Designing an antibody Fv against the BON domain of DR_0888

The target is the BON domain of the uncharacterized protein DR_0888 from Deinococcus radiodurans.

Target sequence: FGKSTADRVKDAFKANPVLAPLGLEVQESRGTVKVTGEVARQSQIGLINAVAGGINGVKNIDVSGVTVLQ

Starting antibody, numbered sequentially along each chain: VH: EVQLVQSGAEVKKPGSSVKVSCKASGGTDDNHTDSWVRQAPGQGLEWMGVIFFFFDYKDYAQKFQGRVTITADESTSTAYMELSSLRSEDTAVYYCARLLLKNGPYSRLYWGQGTLVTVSS VL: NFMLTQPHSVSESPGKTVTISCTRSSGDIGVVNVQWYQQRPGSAPTTVIYRNDERPSGVPDRFSGSIDSSSNSASLTISGLKTEDEADYYCQSLDHVRFTWVFGGGTKLTVL

A model of the two together, with the target as the first chain:
């Protein structure tokens, strides 16, 4: 029995050297993954989309809850 | 829909460099990546590297590290791949592939037509 | 770091069904999505399956994808084979640690 989609996304973030320190929160419902938290640079939002989008079970990614600190 | 048009075929000598362009038209997506993939004659697809448009992030396959530079001109929606110190085994068709990140990756993936680079003495 | 291994070639008669395998060397095939590309001679690749089992618009429903955890593999299945299906087929997955792509070696499909 595998991990949930949200847990697999969290694990992928923890495995990524850029995203791991950010402590992003992940929730999933019906294939939509919502990410919340803070990033230091706009490029990290793009990386969130790319990494999460490759995970099985992820159909859509909502990053509206991610703010860029600057 | 997005259309990717690559620069024309090139014939290069060993030791030189080549710079292939990939210009997108159509679409207005704010979030995307461009990957470069090559294919030597009779061989499979080989990933070379990626650049994120509108963000300062790129990475290269270890095999090409130090010889490949991928750049983007966001104002013209054009990506570039430059490969230096060319050798005969670099003869290949070079493809750009654009992934639109909105609505989940790989649902909106577009390929350029390919650019043949021939390296011969 | 992982590899995707495909058979070098497969063949089958028109109207029949063929399955092309894509075996992952390490890590669970079921965690990261697998894509499948079709490449006809002289042409750029085109996507026939993304996110393990989804078809882009315009791809016939006789193309299907699946994942098998027990063999740690993905499969592309083409039913009702037509001569125009003769092409090279590549699986691809993401190594999400650095957002790098991994391709299988490719499978030449011959429709006899």
């Amino acid at each position: 029995f595998g991990k949930s989609t949200a847990d697999r996304v969290k694990d992928a973030f923890k495995a990524n050297p850029v995203l791991a320190p950010l402590g992003l929160e992940v929730q999933e419902s019906r294939g939509t993954v919502k990410v919340t938290g803070e990033v230091a640079r706009q490029s990290q939002i793009g990386l969130i989309n790319a990494v999460a989008g490759g995970i099985n079970g992820v159909k859509n990614i909502d990053v509206s809850g991610v703010t860029v600190l600057q | 829909e997005v259309q990717l048009v690559q620069s024309g075929a090139e014939v290069k000598k060993p030791g030189s460099s080549v710079k292939v362009s990939c210009k997108a038209s159509g679409g207005t997506d704010d979030n995307h990546t461009d990957s470069w993939v090559r294919q030597a004659p009779g061989q499979g697809l080989e990933w070379m590297g990626v650049i994120f448009f509108f963000f300062d992030y790129k990475d290269y396959a270890q095999k090409f590290q130090g010889r490949v530079t991928i750049t983007a001109d966001e104002s013209t929606s054009t990506a570039y791949m430059e490969l230096s110190s060319l050798r005969s085994e670099d003869t290949a068709v070079y493809y750009c592939a654009r992934l639109l990140l909105k609505n989940g990756p790989y649902s909106r993936l577009y390929w350029g037509q390919g650019t043949l680079v021939t390296v011969s003495s | 770091n992982f590899m995707l291994t495909q058979p070098h070639s497969v063949s089958e008669s028109p109207g029949k069904t063929v399955t092309i395998s894509c075996t992952r060397s390490s890590g669970d095939i079921g965690v990261v999505n697998v894509q499948w590309y079709q490449q006809r001679p002289g042409s750029a690749p085109t996507t026939v399956i993304y996110r393990n089992d989804e078809r882009p618009s315009g791809v016939p429903d006789r193309f299907s994808g699946s994942i098998d955890s027990s063999s740690n593999s993905a499969s592309l299945t083409i039913s009702g084979l037509k001569t125009e299906d003769e092409a090279d087929y590549y699986c691809q997955s993401l190594d999400h640690v650095r957002f790098t792509w991994v391709f299988g070696g490719g499978t030449k499909l011959t429709v006899l």

All structures and outcomes here come from computation, and none has been measured by experiment.

Problem: What happens when heavy N103->S is combined with light V32->L?

Solution: The candidate ranks worse than the starting design and is dropped. Heavy 103, in CDR-H3, has no stable contact either way, and light 32, in CDR-L1, still only grazes target G54, I55 and N56. Next door, light N33 loses packing and a hydrogen bond with target G54. The larger leucine may disturb that neighbor, but the substitutions cannot be judged separately.

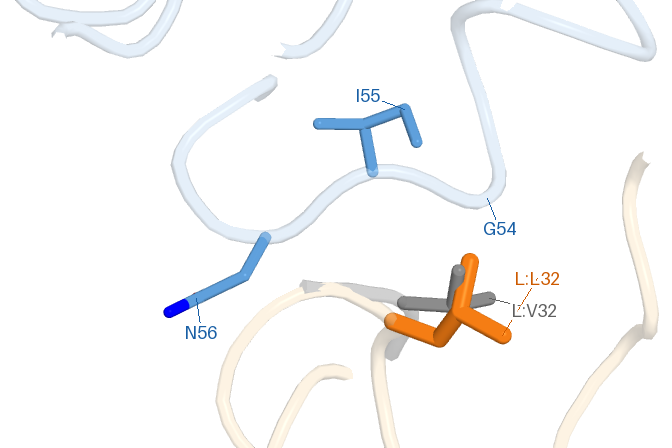
Light V32->L beside target G54, I55 and N56, with the old side chain gray, the new one orange and the target residues blue. Only one of the repeated predictions is pictured each time, with dashes for its possible hydrogen bonds; only those that persist from model to model count as bonds in the text.

Problem: How does heavy N31->Y, in CDR-H1, fare?

Solution: The prediction is about level, so the starting design stays. The asparagine hardly reaches the target, whereas tyrosine lies against target Q42, S43 and G46 and hydrogen bonds to the backbone there. However, heavy F52 comes away from target L47 and A50, which may cancel the gain.

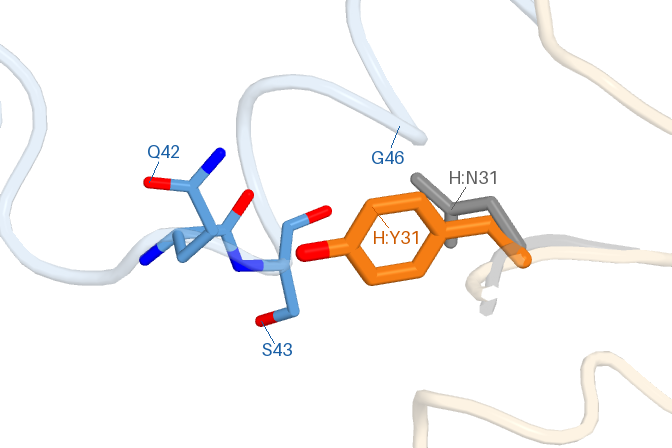
Heavy N31->Y with target Q42, S43 and G46, the old binder overlaid on the new pose.

Problem: What about light V32->D together with light H96->F?

Solution: The calculation strongly disfavors the pair, and it is discarded. Beforehand, light H96 in CDR-L3 rests on target A12 and I55. Afterward, the complex cannot be modelled reliably, so there are no contacts to compare. One possible cause is the cost of taking a charged aspartate out of water beside target G54 and I55.

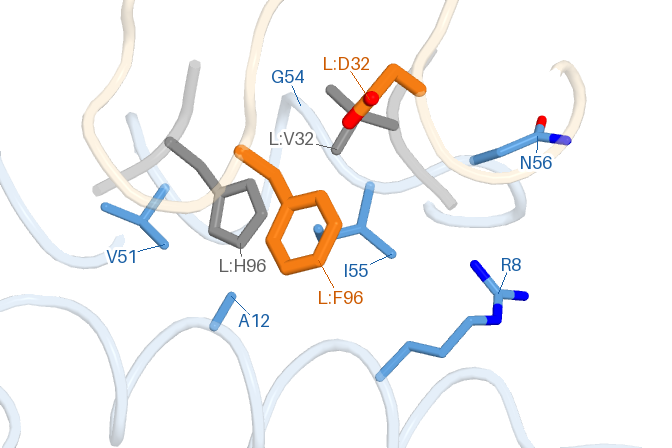
Light H96->F and V32->D with target R8, A12, V51, G54, I55 and N56.

Problem: What does light H96->Y do by itself?

Solution: This candidate is expected to be a stronger binder and becomes the best design so far. Tyrosine keeps the contacts with target A12 and I55, extends to A15 and V51, and makes a backbone hydrogen bond to target N16. Its larger ring seems to cover this nonpolar patch more fully than histidine does.

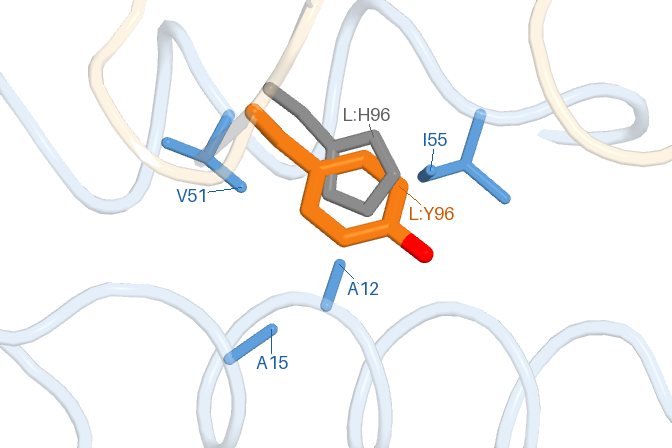
Light H96->Y among target A12, A15, V51 and I55.

Problem: Where do heavy F55->P and light Y96->M take the design?

Solution: It probably comes out behind in the prediction, and neither is kept. In CDR-H2, proline gives up the phenylalanine's contacts with target Q42, S43 and G46. Methionine touches target V51 and G54 but loses A12, A15, N16 and I55. Removing either ring could plausibly cost useful packing.

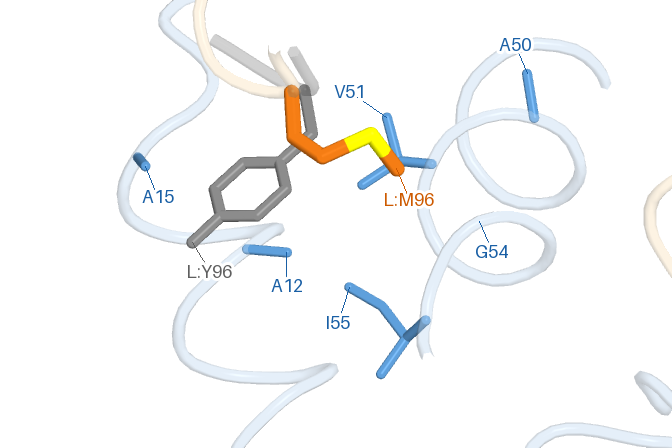
Light Y96->M with target A12, A15, A50, V51, G54 and I55.

Problem: What is the effect of light N33->S with light V97->Y?

Solution: The predicted effect is negative, so both are set aside. Serine keeps the backbone pairing with target G54, but loses the asparagine's packing on G54 and N56 and its hydrogen bond to the I55 backbone. The tyrosine, in CDR-L3, settles against target P17, which apparently does not compensate.

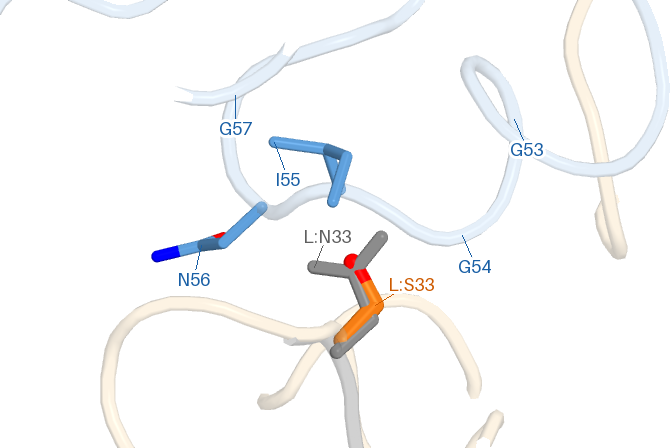
Light N33->S alongside target G53 through G57.

Problem: How do heavy L101->I and light Y96->F compare with the best design so far?

Solution: They rank about the same and are not adopted. Isoleucine in CDR-H3 loosens the contact with target A50. Phenylalanine trades target A15 for G54 while retaining A12, V51, I55 and the backbone bond to N16. This suggests that the ring at light 96 matters more than the hydroxyl, and makes aspartate the likelier culprit in the earlier pair containing light V32->D.

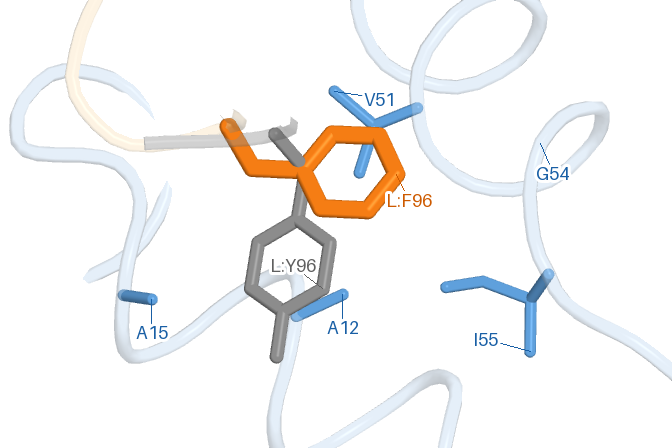
Light Y96->F with target A12, A15, V51, G54 and I55.

Problem: What does heavy N31->Y do now that light Y96 is present?

Solution: It probably ranks worse, and the asparagine stays. Tyrosine adds packing on target Q42 and S43 and a hydrogen bond to Q42, where asparagine has no lasting contact. Yet heavy F52 loses target G46 and A50, and heavy F55 loses Q42. Again, the new ring appears to compete with CDR-H2.

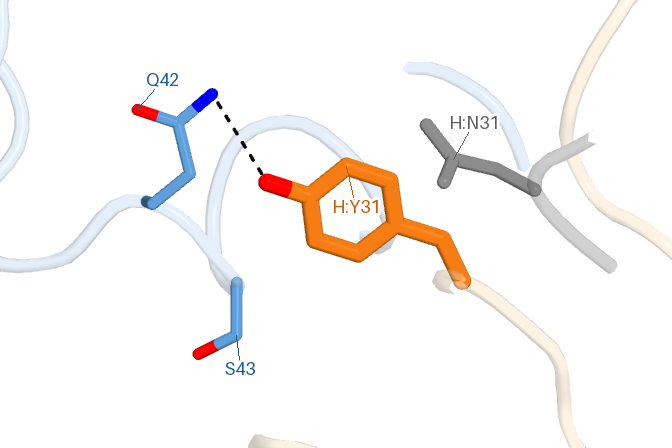
Heavy N31->Y next to target Q42 and S43.

Problem: What follows from light W101->Y, in CDR-L3?

Solution: The candidate comes out ahead in the prediction and is carried forward. Neither ring holds a contact with the target, so the effect is presumably indirect. Heavy Y106 now lies on target G53 and I61, and heavy S107 hydrogen bonds to the G53 backbone, while heavy P105 and light N33 lose contacts. A smaller ring may let CDR-H3 settle differently.

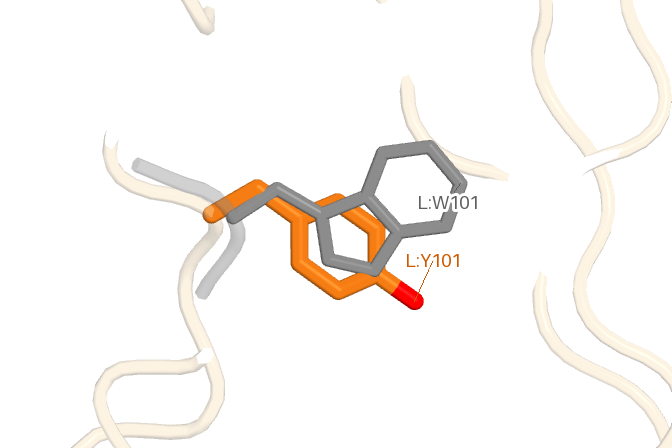
Light W101->Y, with no target residue near enough to draw.

Problem: How does the design respond to heavy F55->Y and heavy Y57->W?

Solution: The calculation favors this CDR-H2 pair, giving a new best design so far. Heavy Y55 keeps target G46, adds Q42 and I45, and pairs its backbone with that of S43. Heavy 57 moves from target V18 to S43, G46, L47 and A50. Glycine and alanine leave room on a helix face, which may suit broad, flat rings. The credit belongs to the pair.

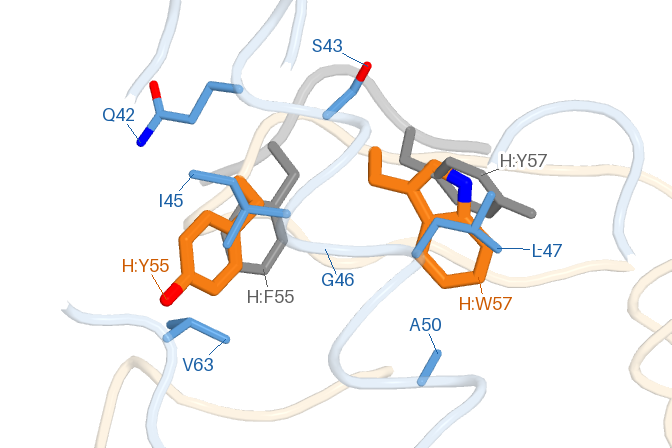
Heavy F55->Y and Y57->W with target Q42, S43, I45, G46, L47 and A50, the old binder overlaid on the new pose.

Problem: What comes of heavy G104->L plus light V32->A?

Solution: The predicted effect is neutral, and neither is retained. Heavy 104, in CDR-H3, only brushes target K59 before and after, and light 32 stays at the fringe of target G54, I55 and N56. Hydrogen bonds appear elsewhere and light V31 loses target R8, with no net benefit.

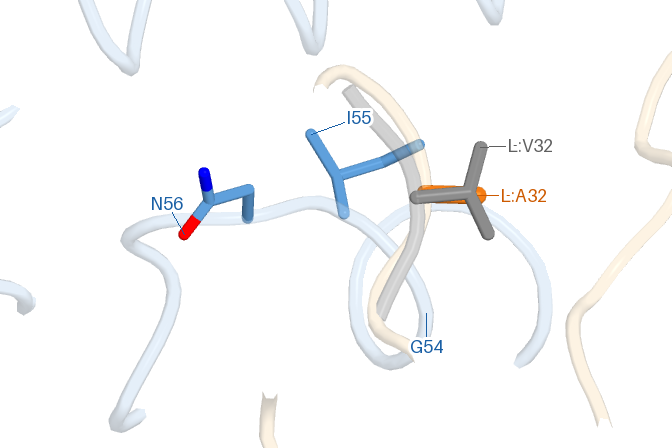
Light V32->A near target G54, I55 and N56.

Problem: Does heavy T33->L, in CDR-H1, change the ranking?

Solution: It stays about even, so threonine remains. Leucine reaches target A50, a nonpolar contact that threonine lacks, and heavy N103 engages target K59. Meanwhile heavy S107 loses its hydrogen bond to target G53, so the changes may offset each other.

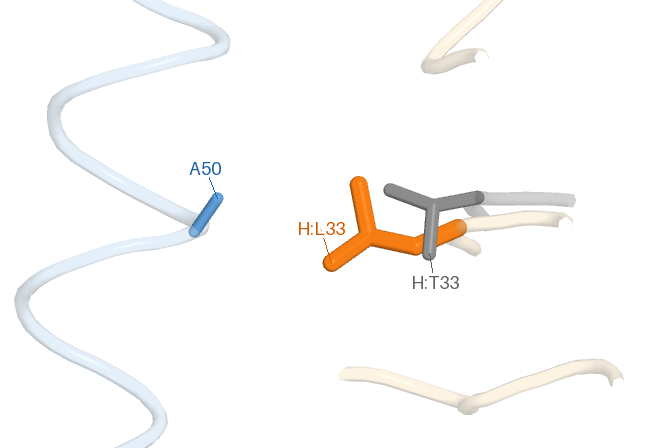
Heavy T33->L beside target A50.

Problem: What does heavy G104->L do alone?

Solution: It is expected to be a much weaker binder and is rejected. Leucine now presses on target K59, but in CDR-H2 heavy Y55 loses its backbone bond with target S43 and its contact with I45, and heavy W57 loses target G46. The binder may shift as a whole. The same leucine is tolerated alongside light V32->A, and the contacts do not explain that difference.

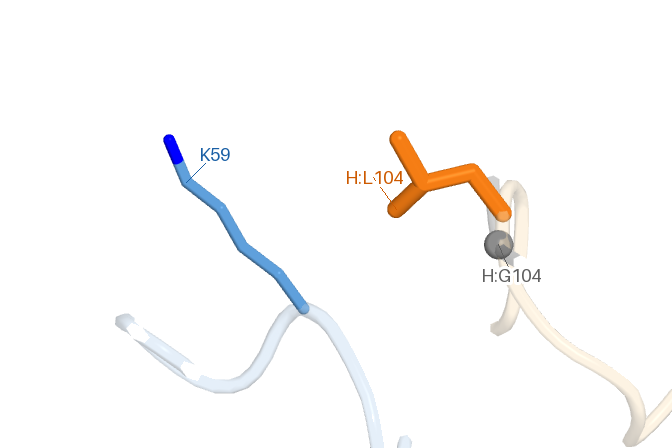
Heavy G104->L beside target K59.

Problem: How do heavy D30->G and heavy Y106->K fare together?

Solution: The calculation has no clear preference, and the design is left unchanged. Heavy 30, in CDR-H1, has no persistent contact in either form. Lysine gives up the tyrosine's packing on target G53, K59, N60 and I61 and its hydrogen bond to I61. New backbone bonds, from heavy F54 to target Q42 and heavy G104 to target N60, may make up for this.

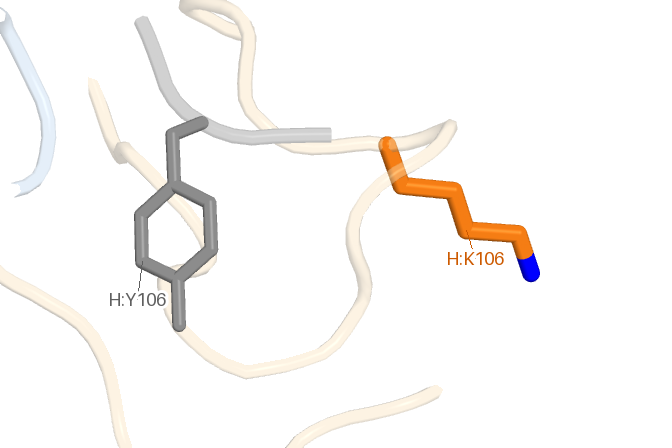
Heavy Y106->K, the old binder overlaid on the new pose, with no target residue near enough to draw.

Problem: What happens with heavy W57->V?

Solution: The candidate roughly ties in the prediction, and tryptophan stays. Valine holds only target S43, and heavy Y55 loses contacts too, but heavy F52 takes over target L47 and A50. A neighboring ring can apparently cover this surface in the tryptophan's place.

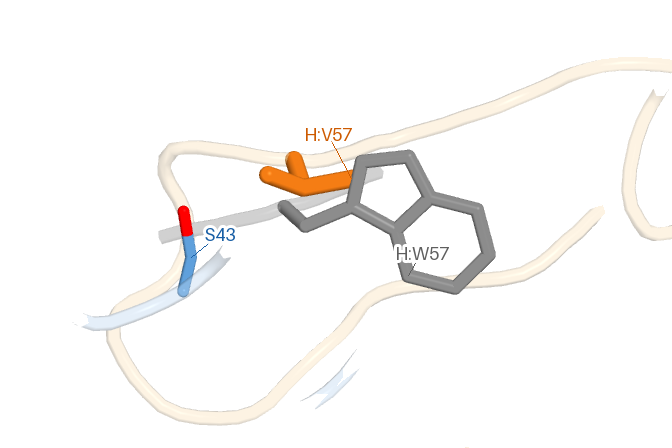
Heavy W57->V with target S43, the old binder overlaid on the new pose.

Problem: What is the result of light V31->Y with light L94->I?

Solution: The pair ranks worse and is dropped. Tyrosine in CDR-L1 preserves the contacts with target R8 and N56 and adds packing and a hydrogen bond to D11. Isoleucine in CDR-L3 touches target G54 instead of V51. Heavy Y55 loses its backbone bond with target S43 and its packing on I45 and G46, which may outweigh the local gain.

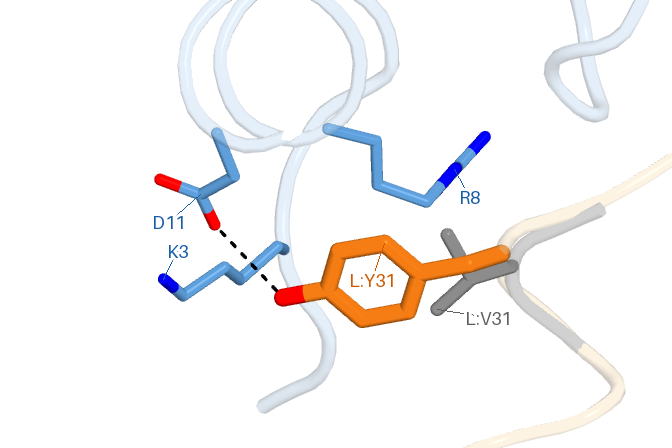
Light V31->Y with target K3, R8 and D11.

Problem: Where do heavy D56->H and heavy Y106->A leave the design?

Solution: The predicted effect is probably negative, so neither is kept. Histidine in CDR-H2 loses the aspartate's faint contact with target S43. Alanine merely skims target G53, leaving the tyrosine's contacts with K59 through I61 unmade. Heavy Y55 again slips on the target helix, and the cause cannot be assigned to either substitution.

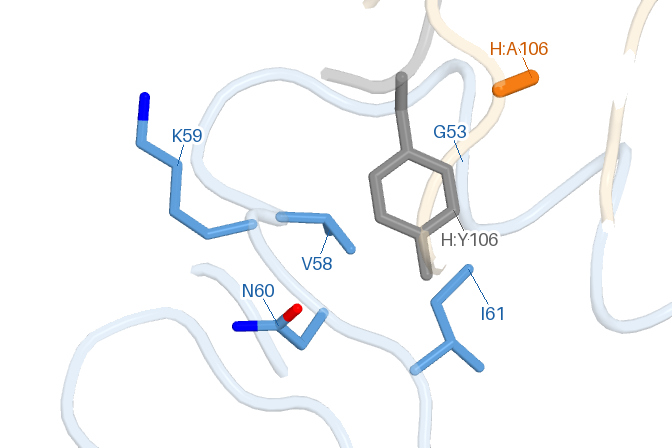
Heavy Y106->A with target G53, V58, K59, N60 and I61.

The best design overall carries heavy F55->Y, heavy Y57->W, light H96->Y and light W101->Y. It ranks far better than the start, and its interface is predicted with confidence.

Final sequence: VH: EVQLVQSGAEVKKPGSSVKVSCKASGGTDDNHTDSWVRQAPGQGLEWMGVIFFFYDWKDYAQKFQGRVTITADESTSTAYMELSSLRSEDTAVYYCARLLLKNGPYSRLYWGQGTLVTVSS VL: NFMLTQPHSVSESPGKTVTISCTRSSGDIGVVNVQWYQQRPGSAPTTVIYRNDERPSGVPDRFSGSIDSSSNSASLTISGLKTEDEADYYCQSLDYVRFTYVFGGGTKLTVL

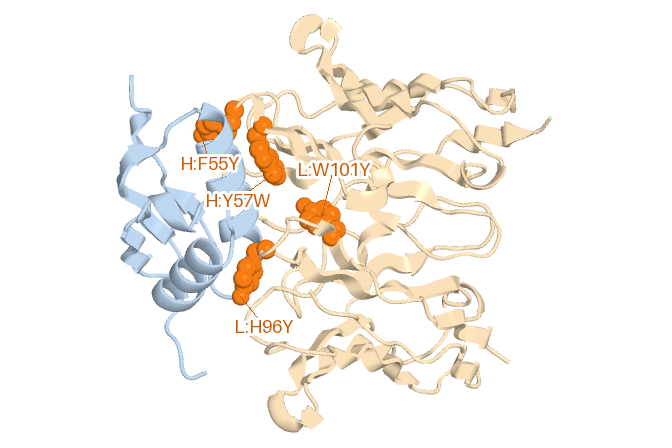
The final complex, with the target pale blue, the binder pale orange and the side chains that differ from the start as orange spheres.

The predictions favor aromatic cover on the target's helices. Light 96 does well as tyrosine over target A12, A15, V51 and I55, with phenylalanine apparently acceptable. Heavy Y55 and W57 together suit the face from target Q42 to A50, although valine is tolerated at heavy 57. Away from direct contact, tyrosine is preferred to tryptophan at light 101.

Along target G53 to I61, the favored design pairs the backbones of light V31 and N33 with the target, keeps asparagine at light 33, and adds contacts from heavy Y106 and S107, though that tyrosine does not appear indispensable.

The predictions argue against heavy G104->L alone and give no support to tyrosine at heavy 31. Paired substitutions also suggest caution with aspartate or leucine at light 32, serine at light 33, and removing the rings at heavy 55 and light 96. Above all, they tend to disfavor new local contacts that come at the expense of heavy Y55's fit on the target helix.